# Antibody replacements against a Pam3 gp18 domain protein

The target was the cyanophage baseplate Pam3 plug gp18 domain-containing protein from Secundilactobacillus, or possibly one domain of it.

Target sequence: MAQYDTIPCDPNQLPYEYTIIFDGKAYTLGFQYNEFSDQITVSISDDDGLIAREPLVLKQPIFQAVHYKDRLPLIELMPIDESGNEIEVNIDNLNLTVEIADTSTDLTDVGDDDG

Starting Fv, with heavy (H:) and light (L:) chains each numbered sequentially: VH: EVQLQESGPSLVKPSQTLSLTCSVTGDSISRGRTSWIRKFPGNKLEYMGYITYSGATIYHPSLKSRISITRDTSKNQHYLQLSSVTTEDTATYYCANKDLYYWGEGTLVTVSA VL: DIVLTQSPATLSVTPGDSVSLSCRASQSVRNRLHWYQQKSHESPRLLIKYTSESVSGIPSRFSGSGSGTDFTLSINSVETEDFGMYFCQQSIGPIYTFGGGTKLEIK

Here is the predicted structure of the unmutated complex.
């Protein structure tokens, strides 16, 4: 069973943002609730402004759009529910049963060099 | 099983950069990701930031212009740098794992002229 | 920032007494509230995680309860080794915060 680091998103504080550093470069991650689509969205910005805004969708990687490739960090983030029982990301399950995972490295593989 | 140990100078002058090292033993996950916490005189604890296994960092907003958390995975060491220190940065500095279950012994850093 | 307010600031008791320590959050932290003990010249030690979950190696006289914004650490029949500082800590946000602490001291 895969195990990943997670990026926090507190659904009780929406909207909010915080600074995160990927590969030595600072980004601002923003989170907000879109009541018309009933979705939580994530945005990423650098010093030049907003790069992308995407909905949080289970098992769908974010920030992978090709036309923003040169400004986006090279990291794979996606919402994951390891229970297998959730059907969507929502304000009730985010940061509980559903977490935003850094899927760049499966931690169950760390320290095992079966090569 | 996991052990963490802070090291570095105990006295730093104002406006200089405070630099600390955390040496980590244990499993590969614990050696790859750490948190830094400080305790001020008067027993106030402040979470300073952390680094993930893939190398992403998240910093306390009040420190983000002055803090750098880095690591050398080949040495099992993590590094804290805090620039432009003042006497208000006098504190005991701890490194810990991500879930704050394992803590180092802490090292007192005094900032004074 | 999520502010955690602990009360009382100091609690003086005799060994054998049962006590409750309070932690109140400025906004909901759901169940992501943890308790630590710190004795003089030692590092913090995790006592209770996720409001009420036990931690390996921690005596059963320590228990936790609450939800949302109001949390309690209970110590049934305080022992002499229990005196020291107690902190609550939230892990709901990207940056953790700690309460100001409760000092448990001998009467």
């Amino acid at each position: 069973m895969a195990q990943y680091d997670t990026i926090p998103c507190d659904p009780n504080q929406l909207p909010y943002e915080y600074t995160i550093i990927f590969d030595g470069k600072a980004y601002t991650l923003g989170f907000q609730y879109n009541e018309f689509s009933d979705q939580i969205t994530v945005s990423i910005s650098d010093d030049d402004g907003l790069i992308a805004r995407e909905p949080l969708v289970l098992k769908q990687p974010i920030f992978q759009a090709v036309h923003y490739k040169d400004r986006l960090p090279l990291i794979e983030l996606m919402p994951i529910d390891e229970s297998g029982n959730e059907i969507e990301v929502n304000i009730d399950n985010l940061n509980l049963t559903v977490e935003i995972a850094d899927t760049s490295t499966d931690l169950t593989d760390v320290g095992d060099d079966d090569g | 099983e996991v052990q963490l140990q802070e090291s570095g100078p105990s006295l730093v002058k104002p406006s200089q950069t405070l630099s600390l090292t955390c040496s980590v033993t244990g499993d590969s996950i614990s050696r790859g990701r750490t948190s830094w916490i400080r305790k001020f005189p008067g027993n106030k604890l402040e979470y300073m930031g952390y680094i993930t296994y893939s190398g992403a960092t998240i910093y306390h907003p009040s420190l983000k212009s002055r803090i750098s958390i880095t690591r050398d995975t080949s040495k099992n060491q993590h590094y804290l740098q805090l620039s432009s220190v003042t006497t208000e940065d006098t504190a005991t500095y701890y490194c810990a794992n991500k879930d704050l279950y394992y803590w180092g012994e802490g090292t007192l850093v005094t900032v004074s002229a | 920032d999520i502010v955690l307010t602990q009360s009382p600031a100091t609690l003086s008791v005799t060994p054998g007494d049962s006590v409750s320590l309070s932690c109140r959050a400025s906004q909901s932290v759901r169940n992501r509230l943890h308790w630590y003990q710190q004795k003089s010249h030692e590092s913090p030690r995790l006592l209770i995680k996720y409001t009420s979950e036990s931690v390996s190696g921690i005596p059963s006289r320590f228990s936790g309860s609450g939800s949302g914004t109001d949390f309690t650490l209970s110590i049934n029949s305080v022992e002499t080794e229990d005196f020291g500082m107690y902190f609550c800590q939230q892990s709901i946000g990207p940056i953790y915060t700690f309460g100001g602490g409760t000092k448990l001291e001998i009467k």

All structures and changes in binding described here were predicted, and none was measured.

## L:p.Pro94Ala

L:Pro94 in CDR-L3 rested against target Pro8, Tyr16 and Tyr18. With alanine there, the antibody was predicted to bind more strongly, and this candidate became the baseline. L:Ala94 kept the Pro8 and Tyr18 contacts. A small side chain may fit better among these rings, and removing proline also frees a backbone NH.

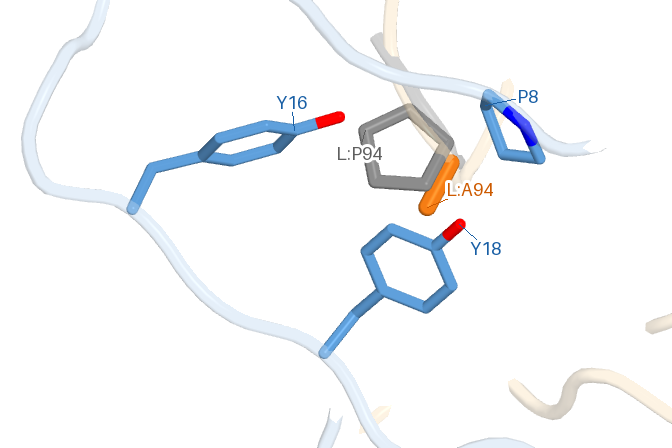
L:p.Pro94Ala (old side chain gray, new orange) beside target Pro8, Tyr16 and Tyr18 (blue). Here and below, any dashes link polar atoms that lie close in one sampled model; the text follows the consensus of the predictions, so the two can differ.

## L:p.Ile92Tyr

L:Ile92 in CDR-L3 lay against target Asp10, and its backbone hydrogen-bonded to target Asn95. The tyrosine variant was predicted to bind far less strongly. No reliable pose emerged, perhaps because the ring was too large for the space between these target loops.

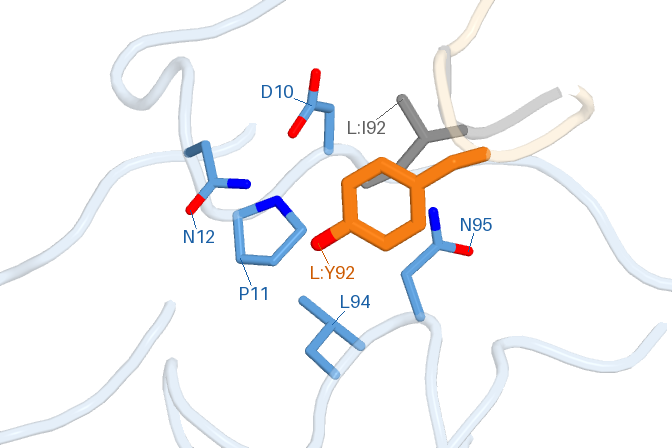
L:p.Ile92Tyr near target Asp10, Asn12 and Asn95.

## H:p.Thr52Lys, H:p.Ser54Lys and L:p.Ser28Tyr

In CDR-H2, H:Thr52 grazed target Asp5 and H:Ser54 hydrogen-bonded to target Asp102. The backbone of L:Ser28 in CDR-L1 bonded to target Asn12. Predicted engagement fell far below the baseline, and the pose was uncertain. Lysines might seem suited to nearby aspartates, but their charges are costly to bury. No single replacement could be blamed.

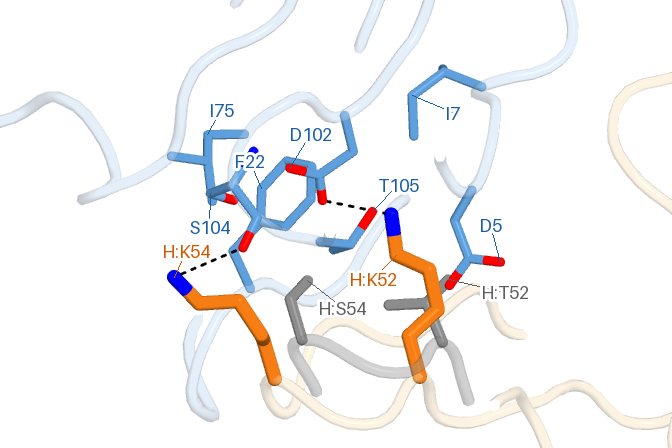
H:p.Thr52Lys and H:p.Ser54Lys near target Asp5, Ile7 and Asp102.

## H:p.Thr57Phe

H:Thr57 in CDR-H2 shared a backbone-to-backbone hydrogen bond with target Ile21. For this candidate, the modelled interface bound worse. H:Phe57 kept the bond and added side-chain contact with Ile21, but H:Ile58 lost target Pro8 and L:Gln27 lost target Gln13. The ring may have shifted the fit.

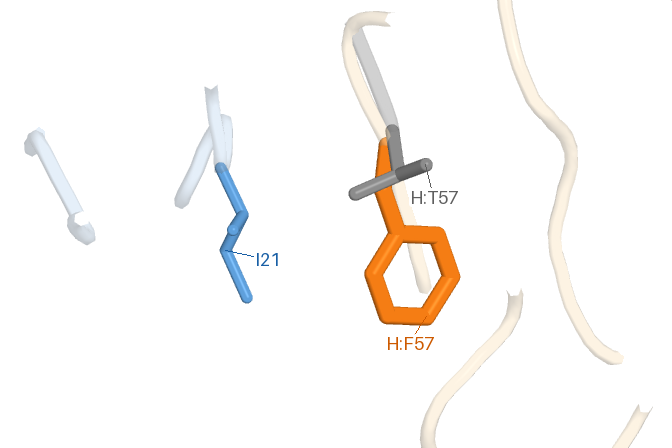
H:p.Thr57Phe beside target Ile21.

## H:p.Arg31Asn and H:p.Tyr50Pro

H:Arg31 in CDR-H1 had no steady partner, while H:Tyr50 in CDR-H2 lightly touched target Thr6 and Pro8. Edited at both sites, the antibody was expected to bind far less strongly. It could not be placed reliably. Proline might have distorted the start of CDR-H2, though this pair could not separate the two effects.

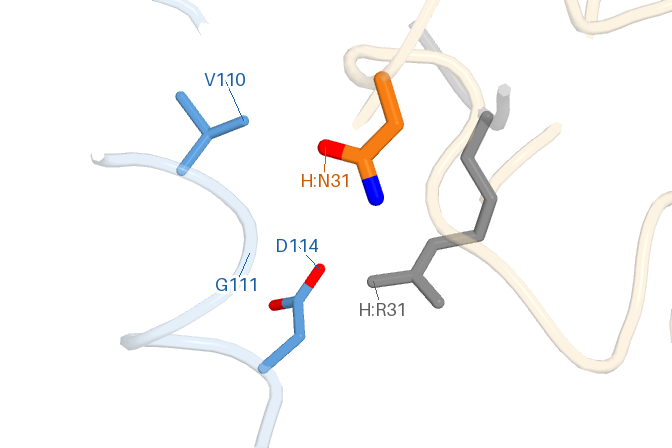
H:p.Arg31Asn, laid onto the earlier design's pose, near target Val110, Gly111 and Asp114.

## H:p.Arg31Leu and H:p.Arg33Leu

This candidate replaced H:Arg31 together with its CDR-H1 neighbour H:Arg33, which formed a salt bridge with target Asp5. The double variant was predicted to bind much more weakly, with no dependable pose. Removing two positive charges opposite an acidic target, one of them paired, was a plausible cause.

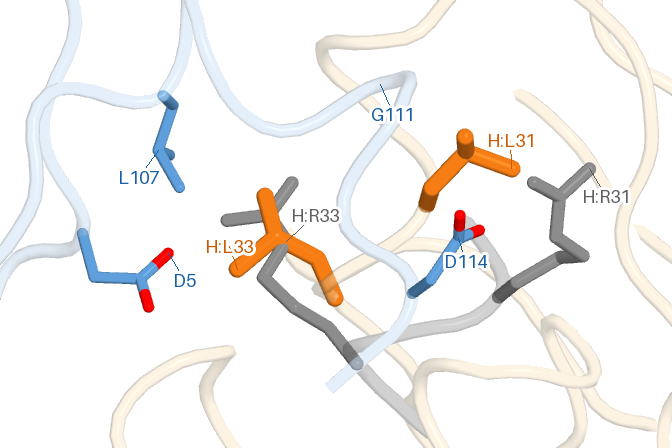
H:p.Arg31Leu and H:p.Arg33Leu near target Asp5, Leu107 and Asp114.

## H:p.Tyr50Pro

H:Tyr50, with its light contacts to target Thr6 and Pro8, was now replaced alone. Computed engagement was greatly reduced, and the pose was again unresolved. Proline therefore sufficed to explain the earlier paired result, probably by disturbing the strand that supports CDR-H2.

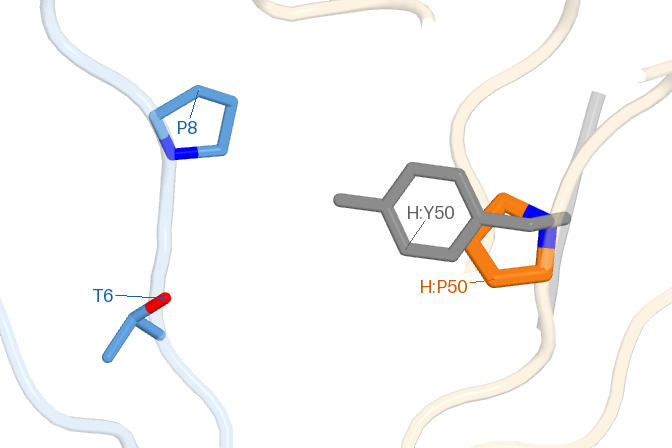
H:p.Tyr50Pro near target Thr6 and Pro8.

## L:p.Gln27Asn

L:Gln27 in CDR-L1 lay against target Gln13. With the shorter amide, the interface was predicted to bind better, and the candidate became the baseline. L:Asn27 only brushed target Asn12 and Gln13, so the contacts did not explain the gain.

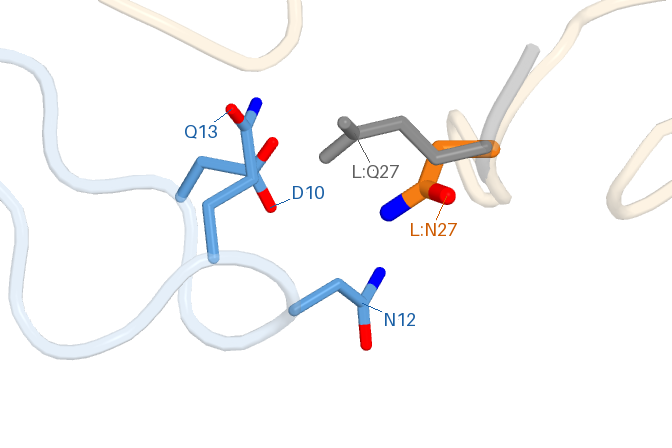
L:p.Gln27Asn near target Asp10, Asn12 and Gln13.

## L:p.Arg32Leu and L:p.Gly93Val

L:Arg32 in CDR-L1 lay against target Asn95, bonded to its backbone and formed a salt bridge with target Glu99. L:Gly93 in CDR-L3 skimmed target Pro8, Asp10 and Tyr16. With both replacements, the antibody was expected to bind far less strongly. No credible pose remained. Leucine cannot make arginine's polar bonds and valine may have crowded the loop, so either could have been responsible.

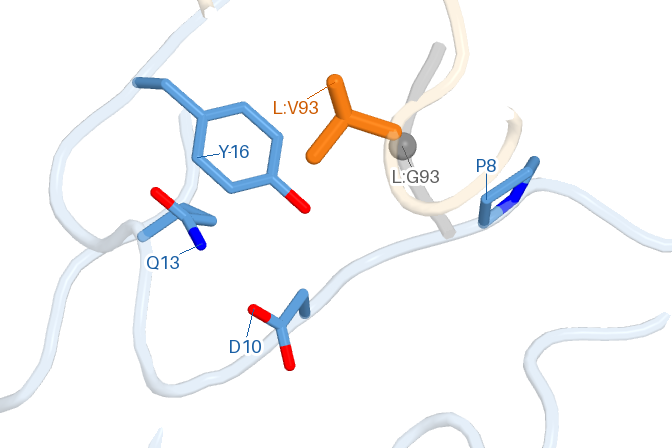
L:p.Gly93Val near target Pro8, Asp10 and Tyr16.

## H:p.Arg33Phe

H:Arg33 paired with target Asp5 and also touched target Leu107. The phenylalanine variant was predicted to bind less strongly. Its ring contacted Asp5 but could not complement the charge, and contacts shifted elsewhere. Like the earlier candidate with leucine here, it suggested that the salt bridge mattered.

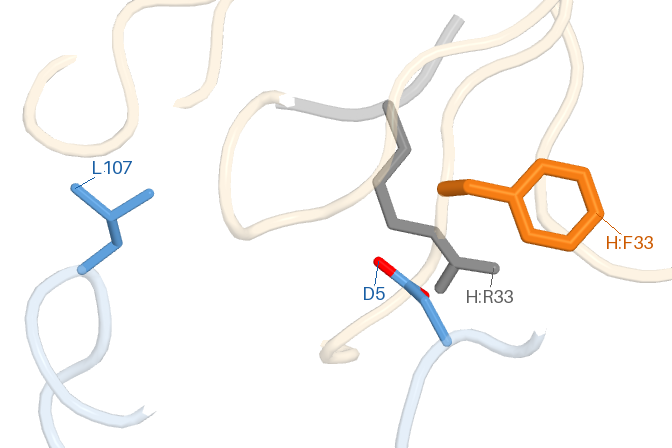
H:p.Arg33Phe beside target Asp5 and Leu107.

## H:p.Ile29Asn and H:p.Thr52Met

H:Ile29 in CDR-H1 contacted target Leu107, and H:Thr52 contacted target Asp5. Predicted engagement improved, and both replacements entered the baseline. H:Asn29 still met Leu107, while H:Met52 kept Asp5 and reached target Ile7, although H:Ser54 lost its bond to target Asp102. A flexible, uncharged chain may suit the isoleucine, but neither replacement was tested alone.

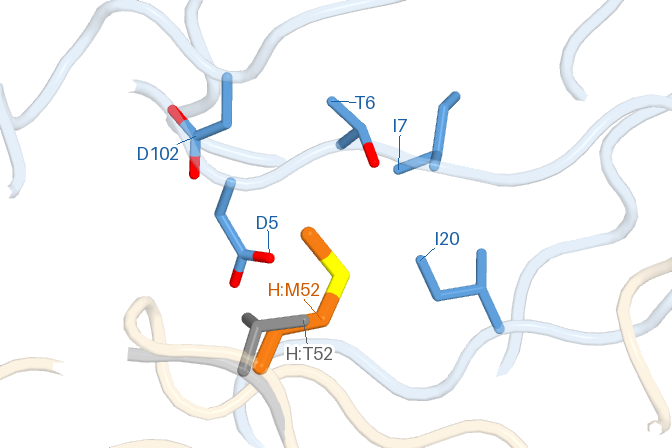
H:p.Thr52Met near target Asp5, Ile7 and Ile20.

## L:p.Ala94Leu

L:Ala94 touched target Pro8 and Tyr18, and by now its backbone hydrogen-bonded to target Tyr16. With leucine, the modelled interface bound worse. L:Leu94 kept both ring contacts but lost the bond, and H:Lys98 lost a salt bridge to target Asp5. Alanine's advantage over both proline and leucine suggested that a small residue allowed the closest backbone approach.

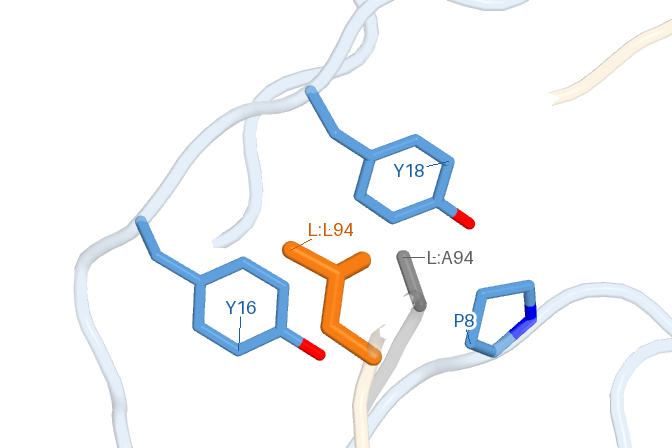
L:p.Ala94Leu beside target Pro8, Tyr16 and Tyr18.

## H:p.Thr57Lys

H:Thr57 still held target Ile21 through its backbone. Given lysine there, the antibody was predicted to bind about as strongly, and the baseline stayed unchanged. The same bond persisted with nothing added. This position seemed to work through its backbone, accepting a flexible side chain more readily than a rigid ring.

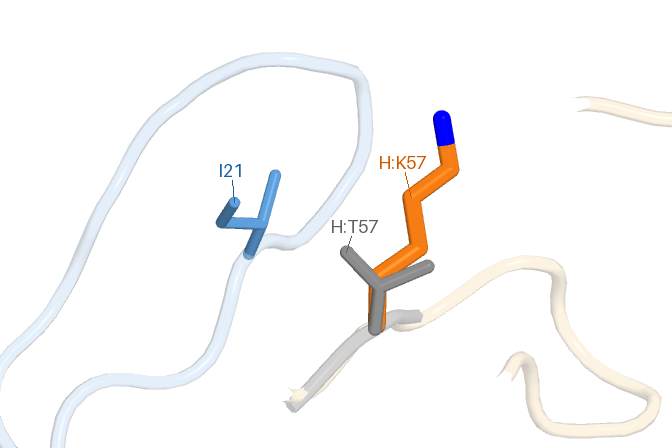
H:p.Thr57Lys beside target Ile21.

## H:p.Tyr53Leu

H:Tyr53 in CDR-H2 bonded to target Asp5 through its backbone and lay against target Thr105, Leu107 and Val110. The leucine variant was expected to bind about as well, and was not adopted. H:Leu53 retained only the Asp5 bond and the Thr105 contact, and the H:Lys98 salt bridge disappeared. The ring's wider reach appeared dispensable.

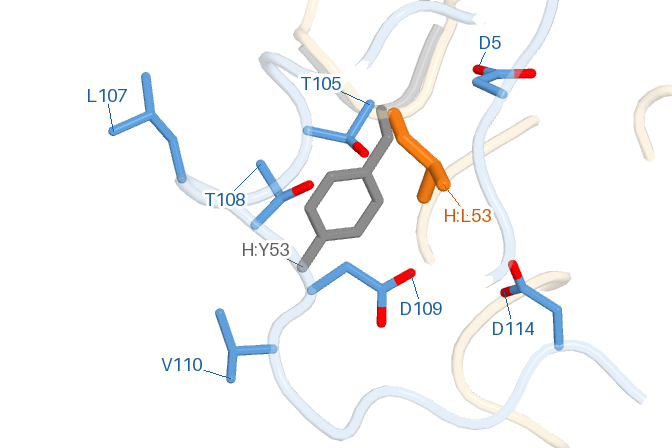
H:p.Tyr53Leu near target Asp5, Thr105, Leu107 and Val110.

## H:p.Tyr53Leu, H:p.Ser54Met and L:p.Ser28Tyr

The same H:Tyr53 replacement was combined with changes at H:Ser54, which grazed target Phe22 and Asp102, and L:Ser28, whose backbone bonded to target Asn12. Computed engagement rose above the baseline, and all three were carried forward.

H:Leu53 contacted target Asp5 and Thr105, H:Met54 lay against Asp102, and L:Tyr28 against Asn12. H:Asn29 also gained a bond to the target Leu107 backbone. Since leucine alone had been neutral, the added surface of methionine or tyrosine, or the combination, probably helped. L:Tyr28 was tolerated here, casting suspicion on the lysines that had accompanied it earlier.

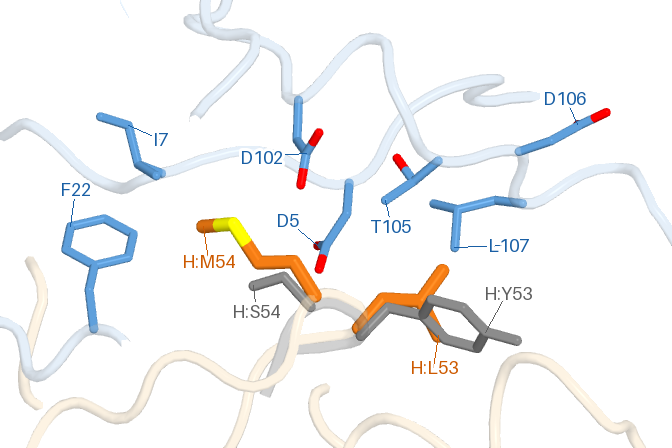
H:p.Tyr53Leu and H:p.Ser54Met near target Asp5, Phe22, Asp102 and Thr105.

## L:p.Asn27His

L:Asn27 now rested against target Gln13. With histidine, the predicted interface bound about the same, so asparagine stayed. L:His27 added contact with target Asn12 and a bond to its backbone, while L:Arg32 lost its packing against target Asn95. These changes may have offset each other.

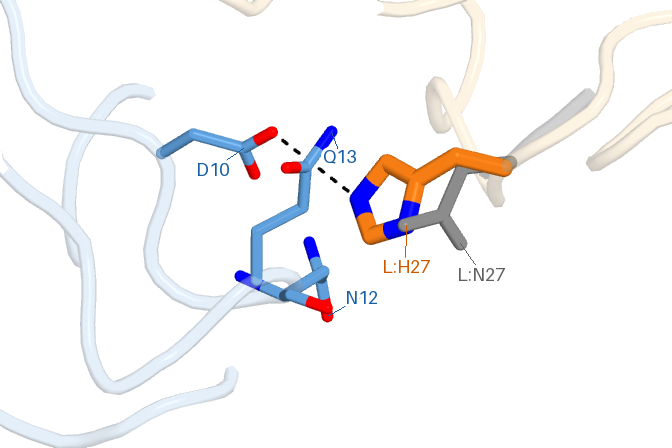
L:p.Asn27His near target Asp10, Asn12 and Gln13.

## H:p.Arg31Ser and H:p.Tyr59Val

H:Arg31 made slight contact with target Asp112, and H:Tyr59 in CDR-H2 lay against target Ile21. With both replaced, the antibody was expected to bind less strongly. H:Ser31 had no steady partner, whereas H:Val59 kept Ile21 and added contact and a backbone bond with target Thr19. H:Asn29 lost its packing against target Leu107. Losing either the charge or the ring might have outweighed the new contacts.

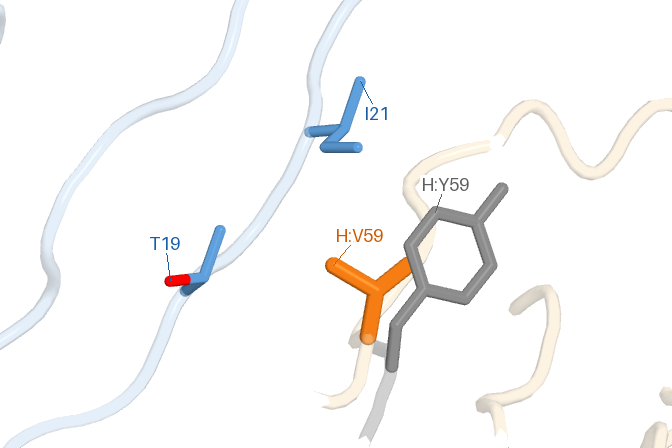
H:p.Tyr59Val beside target Thr19 and Ile21.

## The final design and the target's preferences

The best design combined H:p.Ile29Asn, H:p.Thr52Met, H:p.Tyr53Leu, H:p.Ser54Met, L:p.Gln27Asn, L:p.Ser28Tyr and L:p.Pro94Ala. It was predicted to bind far better than the start, with a confidently modelled interface.

Final sequence: VH: EVQLQESGPSLVKPSQTLSLTCSVTGDSNSRGRTSWIRKFPGNKLEYMGYIMLMGATIYHPSLKSRISITRDTSKNQHYLQLSSVTTEDTATYYCANKDLYYWGEGTLVTVSA VL: DIVLTQSPATLSVTPGDSVSLSCRASNYVRNRLHWYQQKSHESPRLLIKYTSESVSGIPSRFSGSGSGTDFTLSINSVETEDFGMYFCQQSIGAIYTFGGGTKLEIK

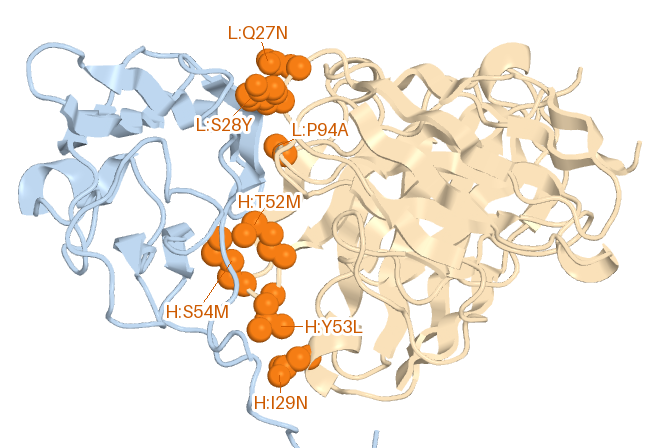
The final complex, with the target pale blue, the antibody pale orange and side chains that differ from the start as orange spheres.

On the heavy chain, the predictions favored a positive H:Arg33 opposite target Asp5 and a largely uncharged CDR-H2. H:Met52, H:Ala56, H:Ile58 and H:Tyr59 covered the hydrophobic surface of target Ile7, Tyr18, Ile20, Ile21 and Phe22, with H:Met54 against target Asp102. H:Leu53 and H:Thr57 supplied backbone bonds and allowed some side-chain variation. The small amide of H:Asn29 bonded to the backbone of target Asp106, Leu107 and Asp109.

On the light chain, they favored keeping L:Arg30 and L:Arg32 as hydrogen-bond donors to the target's Ile91 to Asn95 loop, aliphatic L:Ile92 at target Asp10, and small L:Ala94 by target Pro8, Tyr16 and Tyr18. Asparagine or histidine suited L:27 at target Gln13, with L:Tyr28 beside target Asn12.

The predictions argued against proline at H:50, aromatic rings at H:33, H:57 and L:92, and leucine at L:94. Less certainly, because the replacements came in groups, they disfavored lysines at H:52 and H:54, valine at H:59 or L:93, and losing the arginines at H:31 and L:32.